Interviewer: The target is the RRM domain of human Tudor domain-containing protein 10.

Target sequence: TEVYVGNLPLDISKEEILYLLKDFNPLDVHKIQNGCKCFAFVDLGSMQKVTLAIQELNGKLFHKRKLFVNTSKR

Starting nanobody, numbered sequentially along its chain: QVQLVESGGALVQPGGSLRLSCAASGRSISPYNMRWYRQAPGKEREWVAYINKKGTNTLYEDSVKGRFTISRDDARNTVYLQMNSLKPEDTAVYYCAAVRLIEDGLVRYWGQGTQVTVSS

Here is the predicted structure of the unmutated complex.
């Protein structure tokens, strides 16, 4: 029920990630920033929401970065 | 800002068919991904179907797969939901929604809904 969101803008806040995904009423977010990489695991509560999030966001430009959005491997 | 008005809801026997329409005004639907949702009495509104803005990709909730078909006609600024093999559990108010990614995230605009009742 968790989605992976990659290639987020550096220094994006958890609140901004929640706003990006607000349509899905996210339950929890875990942001990770390692040097020049920023990504997040977001619990959406259902695989239906994960699937829609992928369709709406994967490959889309967000702050001039192409988002990578897929099912979480963890 | 896009305004959405659903129509075509009716009382129908189990096994019957209905076609819902979602007519848009104020703006073209072309930049929007479009979705159908439904809300049965006492239940939360649930997603039913999706079509991307290009019309090349569709998705369906498991319980409606093979029975419902979403389509769009951007020239008529309208989205459709063809519902076949209707069951009592399909009884709900059906809403269309227009969705696009903007600078701050996804934005969703709702229609007012159309009632579908499946009863013998």
């Amino acid at each position: 029920t968790e989605v992976y969101v990659g290639n987020l803008p550096l220094d994006i806040s958890k609140e901004e990630i929640l706003y990006l995904l607000k349509d899905f009423n996210p339950l929890d977010v875990h942001k990770i920033q390692n040097g020049c990489k920023c990504f997040a695991f977001v619990d959406l509560g259902s695989m239906q929401k994960v699937t829609l999030a992928i369709q709406e966001l994967n490959g889309k430009l967000f702050h001039k970065r192409k988002l990578f959005v897929n099912t979480s491997k963890r | 800002q896009v305004q959405l008005v659903e129509s075509g809801g009716a009382l129908v026997q189990p096994g019957g068919s209905l076609r819902l329409s979602c007519a848009a005004s104020g703006r073209s639907i072309s930049p929007y991904n479009m979705r159908w949702y439904r809300q049965a009495p006492g239940k939360e509104r649930e997603w039913v179907a999706y079509i991307n803005k290009k019309g090349t990709n569709t998705l369906y909730e498991d319980s409606v797969k093979g029975r419902f078909t979403i389509s769009r006609d951007d020239a008529r600024n309208t989205v459709y939901l063809q519902m076949n093999s209707l069951k009592p559990e399909d009884t709900a108010v059906y809403y269309c929604a227009a969705v696009r990614l903007i600078e701050d995230g996804l934005v969703r605009y709702w229609g007012q809904g159309t009632q579908v009742t499946v009863s013998s």

Designer: All structures and binding effects here are computed predictions, so experiments might show something different.

Interviewer: The first step is Y50D, in the nanobody's CDR2. What happens?

Designer: It is predicted to weaken binding. Y50 lies against L52 and Q55 on a target helix, while the aspartate variant has no reliable placement. A short, charged side chain probably cannot cover that leucine as an aromatic ring does. The starting design remains the template, the best so far and the base for the next mutation.

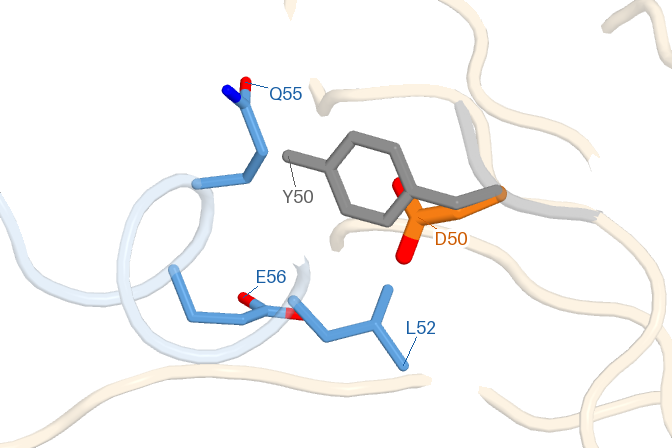
Y50D overlaid on the earlier pose, with the old side chain gray, the new one orange, and target residues L52, Q55 and E56 blue. Only one of the repeated predictions is pictured each time, with dashes for its possible hydrogen bonds; the discussion ignores those that don't recur across predictions.

Interviewer: What about N57T, also in CDR2?

Designer: This mutation is predicted to strengthen binding, and it enters the template. N57 forms a hydrogen bond to the target's Q55, whereas threonine only grazes that residue. The contacts do not explain the gain, though the branched side chain may favor a useful loop shape.

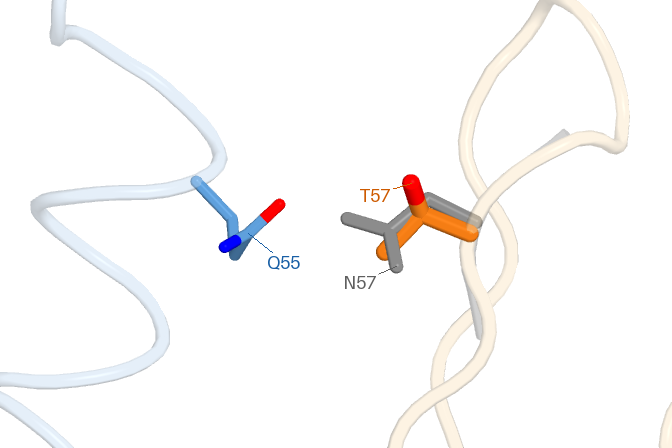
N57T beside target residue Q55.

Interviewer: And if that threonine becomes serine, T57S?

Designer: Predicted binding weakens sharply, so T57 stays. Its light touch on the target's Q55 gives way to an uncertain complex. Serine keeps the hydroxyl and lacks only the methyl group, which suggests that threonine's shape matters here.

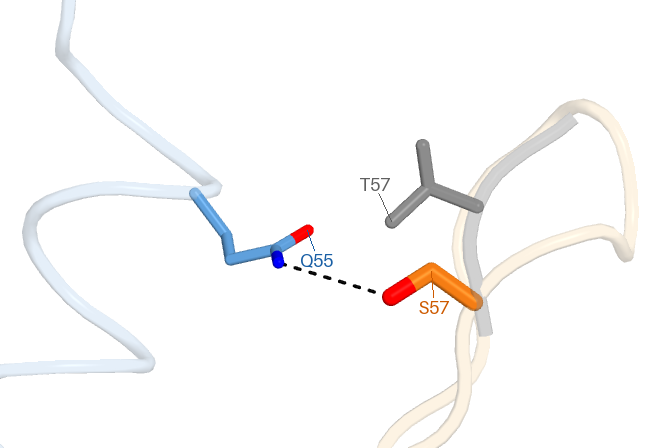
T57S with the target's Q55.

Interviewer: How does R35H in CDR1 fare?

Designer: It is predicted to weaken binding greatly. R35 forms salt bridges with the target's D23 and E56, and with histidine no dependable arrangement emerges. Being shorter and mostly neutral, histidine is unlikely to span two carboxylates or balance their charge.

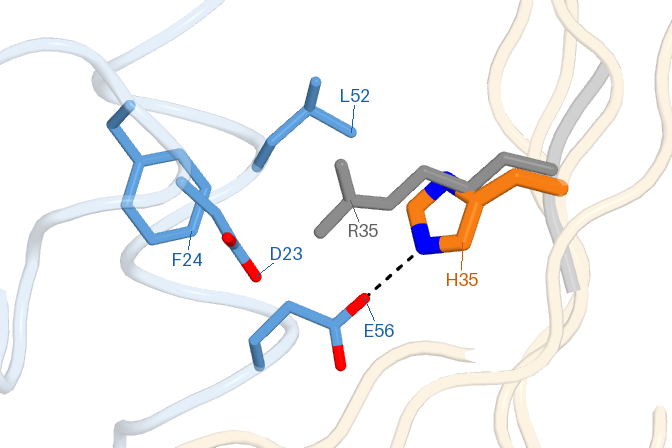
R35H among target residues D23, F24, L52 and E56.

Interviewer: What does V99K do in CDR3?

Designer: Binding is expected to be much weaker. V99 rests against the target's E56, and the lysine variant cannot be placed with confidence. A positive charge near a glutamate sounds attractive, but the binder's N33 and R35 already engage E56, and a long lysine may crowd them.

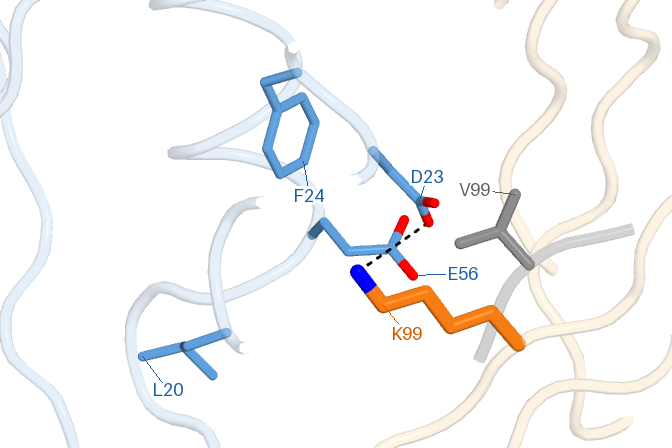
V99K with L20, D23, F24 and E56 of the target.

Interviewer: Back in CDR2, what comes of L59I?

Designer: The prediction is a large weakening of binding. L59 leans on the target's Q55, while isoleucine leaves the binding geometry unresolved. The two side chains are equal in size, so moving the branch closer to the backbone probably spoils the fit.

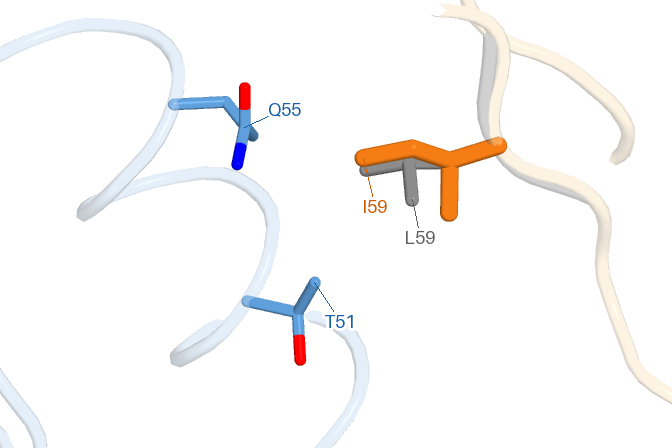
L59I superimposed on the earlier pose, near target residues T51 and Q55.

Interviewer: Position 99 comes up again with V99N. What is the result?

Designer: This is predicted to weaken binding severely. Valine's contact with the target's E56 has no trustworthy counterpart in the variant. Asparagine is close to valine in size, so together with lysine it suggests a need for something nonpolar as well as compact.

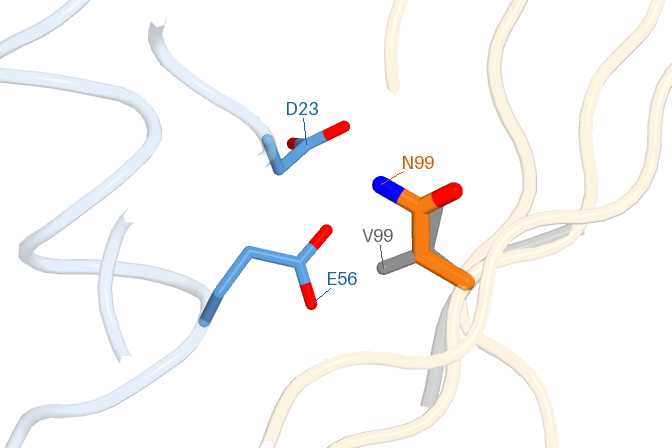
V99N on the earlier pose, with the target's D23 and E56.

Interviewer: How about V107Y, further along CDR3?

Designer: Modelled binding strengthens, and Y107 joins T57 in the template. Valine has no consistent contact with the target, but tyrosine forms a hydrogen bond to the target's Y19 and lies against K22. Its greater reach probably explains this, with a ring that can cover lysine's carbon chain and a hydroxyl available for polar contact.

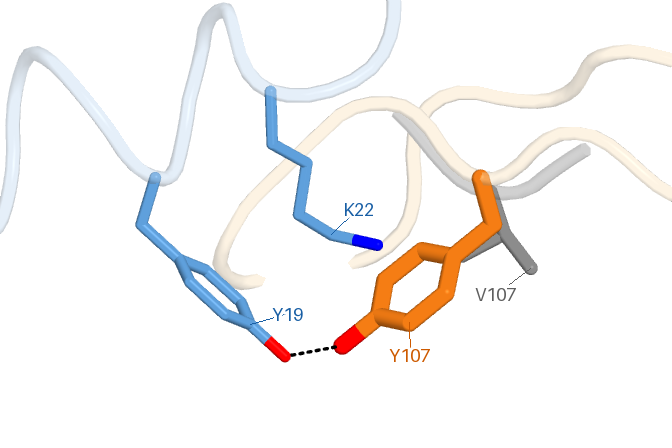
V107Y alongside target residues Y19 and K22.

Interviewer: In the same loop, what follows from D104H?

Designer: It is predicted to weaken binding substantially. D104 sits against the target's Y19, and the histidine variant finds no convincing position on the target. Either the bulkier ring or the loss of negative charge could be responsible.

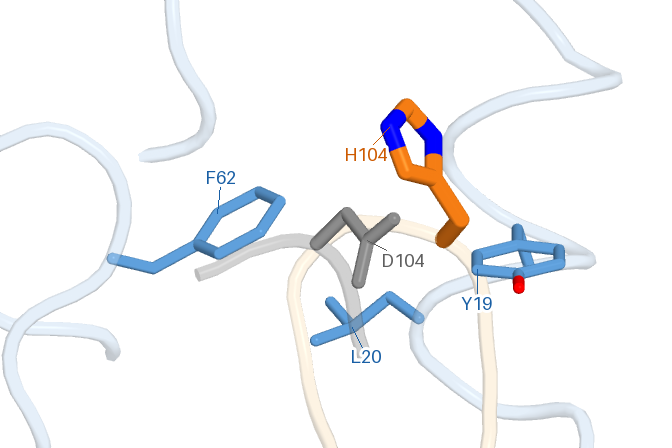
D104H overlaid on the earlier pose, with target residues Y19, L20 and F62.

Interviewer: And D104E?

Designer: Here too, predicted binding is far weaker. Glutamate keeps the charge, yet the complex becomes too uncertain to tell whether contact with the target's Y19 survives. One extra methylene makes the difference, so charge alone appears insufficient.

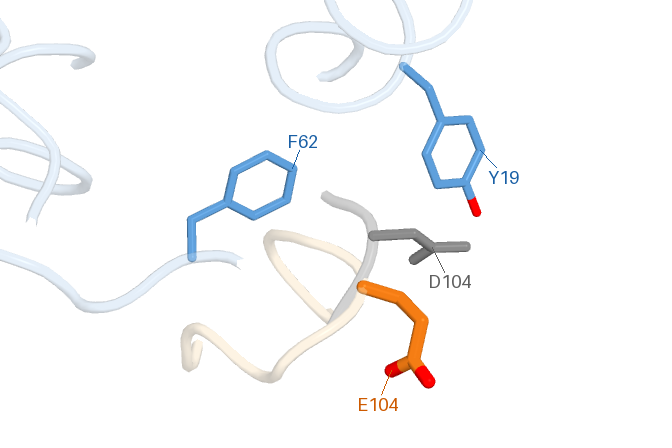
D104E near Y19 and F62 of the target.

Interviewer: What does D104I give?

Designer: It is predicted to weaken binding markedly. Isoleucine still contacts the target's Y19, and the binder's E103 gains a backbone hydrogen bond to the target's H63. However, the binder's Y107 loses its hold on Y19 and K22, and its R108 loses a hydrogen bond to the backbone of the target's D23. Given all three replacements, I infer that aspartate helps shape CDR3 so that its neighbors can reach their partners.

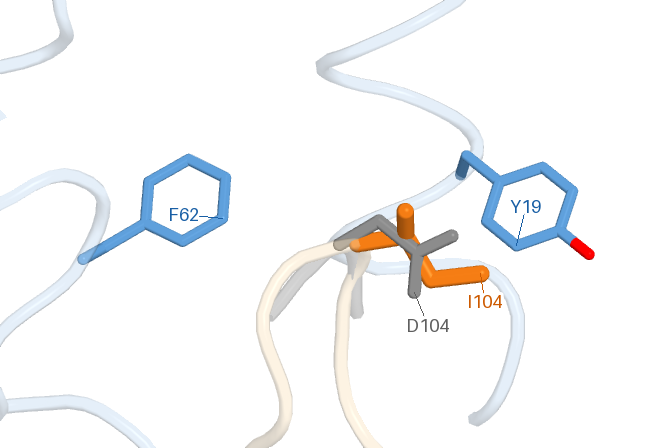
D104I with target residues Y19 and F62.

Interviewer: The next step is G105E, one residue along. How does it compare?

Designer: Computed binding is much weaker than the template's. G105 just brushes the target's Y19 and L20, and glutamate leaves no well-defined complex. There may be too little room for a side chain, or the loop may need a bend that glycine makes easily.

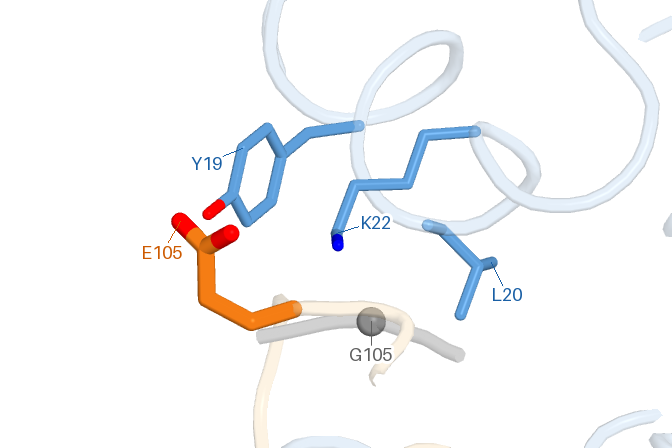
G105E placed on the earlier pose, beside the target's Y19, L20 and K22.

Interviewer: Returning to CDR2, what is the effect of Y50I?

Designer: A large weakening of binding is predicted. Tyrosine covers the target's L52 and Q55, whereas the isoleucine variant has no reliable docking. Since both aspartate and a hydrophobic replacement fall short, the broad, flat side chain is probably what suits this helix surface.

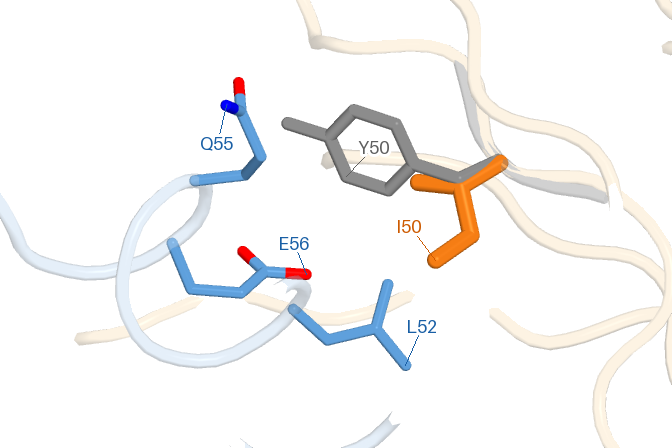
Y50I on the earlier pose, with target residues L52, Q55 and E56.

Interviewer: What happens with L106M in CDR3?

Designer: It is predicted to weaken binding considerably. L106 nestles among the target's D23, F24, E56 and L57, and makes a backbone-to-backbone hydrogen bond with L20. With methionine, the whole placement is in doubt. A flexible, unbranched chain may fill this site less snugly and anchor the backbone less well.

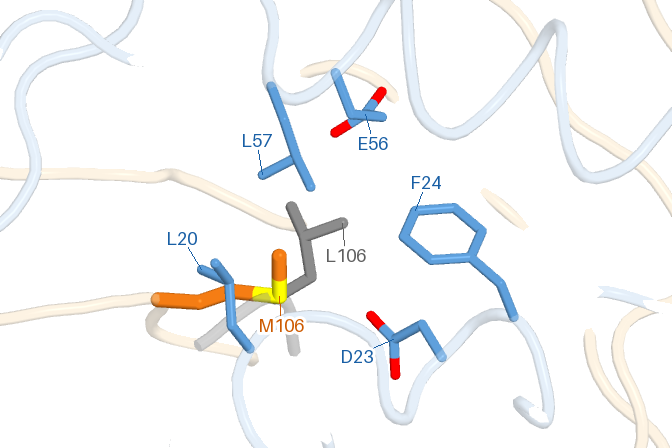
L106M amid the target's L20, D23, F24, E56 and L57.

Interviewer: And R108N, in the same loop?

Designer: Expected binding weakens steeply. R108 lies against the target's D23, forming a salt bridge to its side chain and a hydrogen bond to its backbone. The variant yields no clear bound arrangement, plausibly because asparagine has neither the charge nor the length to do the same.

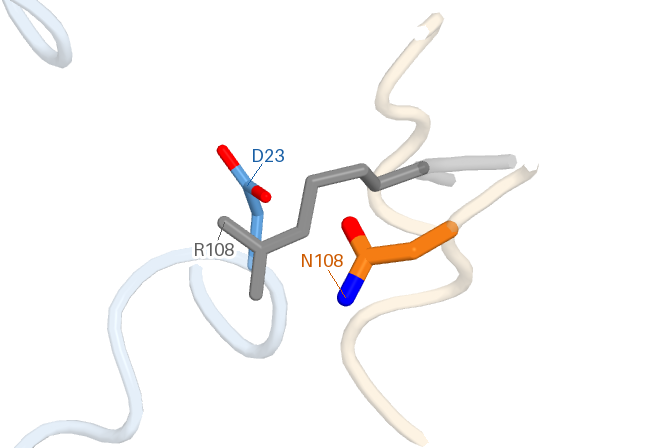
R108N superimposed on the earlier pose, next to target residue D23.

Interviewer: Over in CDR1, how does N33K turn out?

Designer: This mutation is predicted to weaken binding greatly. N33 touches the target's E56 and forms a hydrogen bond to it, while the lysine variant's position is uncertain. As at position 99, a nearby acid does not guarantee that lysine fits. The short amide probably matches the available distance better.

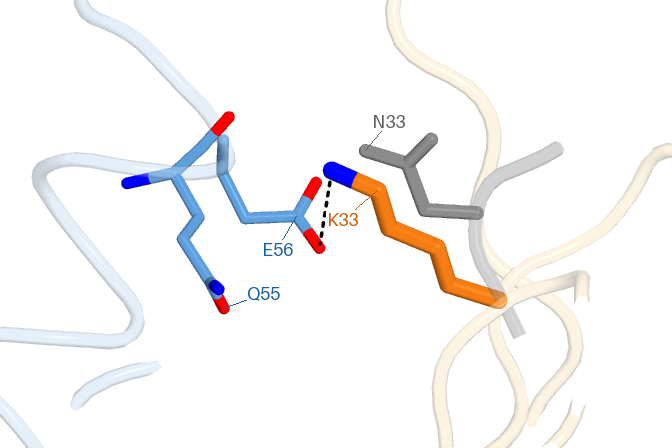
N33K with Q55 and E56 of the target.

Interviewer: What about I102E in CDR3?

Designer: It is predicted to strengthen binding, so the template takes E102. Neither isoleucine nor glutamate makes a lasting contact with the target, which leaves the gain unexplained by contacts. Glutamate may suit a position facing water, but that is conjecture.

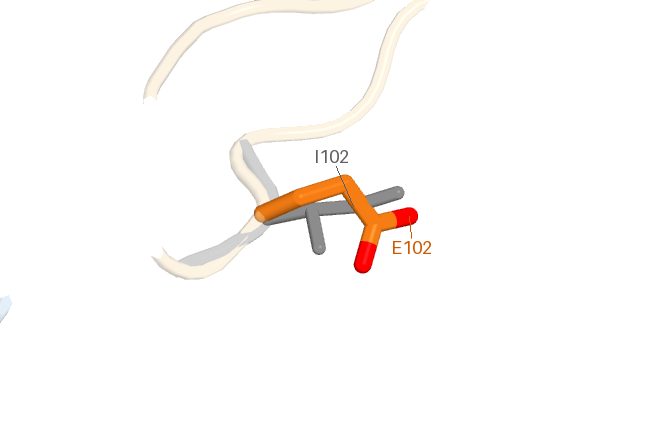
A close-up of I102E, with no target residue near enough to be drawn.

Interviewer: Which design comes out best overall?

Designer: The one carrying N57T, V107Y and I102E. Its predicted binding is far stronger than the starting nanobody's, with moderate confidence in the modelled interface.

Final sequence: QVQLVESGGALVQPGGSLRLSCAASGRSISPYNMRWYRQAPGKEREWVAYINKKGTTTLYEDSVKGRFTISRDDARNTVYLQMNSLKPEDTAVYYCAAVRLEEDGLYRYWGQGTQVTVSS

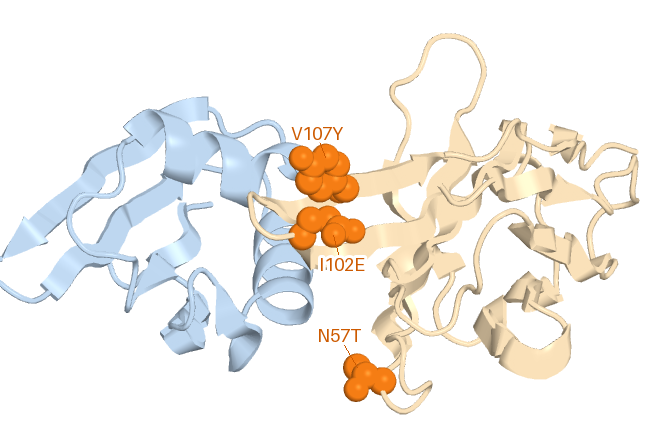
The whole final complex, with the target pale blue, the binder pale orange, and the side chains changed from the start as orange spheres.

Interviewer: So what does this target want from a binder?

Designer: The predictions favor well-fitted partners for its acidic D23 and E56. On the binder, that means an arginine at 35 bridging both, another at 108 gripping D23, and a short hydrogen-bonding asparagine at 33 and compact valine at 99 against E56.

They also favor aromatic and leucine side chains over the target's helices. The binder's Y50 and L59 cover the patch formed by L52 and Q55, its L106 settles beside F24, and its Y107 extends the interface to Y19 and K22. Framework W47 meets the target's Q48 and L52, while CDR3's L101 meets L57 and K60 and its E103 backbone meets H63, though no step tests those three binder positions. Threonine at 57, glutamate at 102, aspartate at 104 and glycine at 105 are preferred too, perhaps for loop shape or solvent exposure more than direct contact.

The predictions argue against lysine at 33 or 99, shortening either arginine, losing the ring at 50, or putting a large side chain at 105. Even swaps that look conservative call for caution, since T57S, L59I, D104E and L106M are each predicted to weaken binding sharply.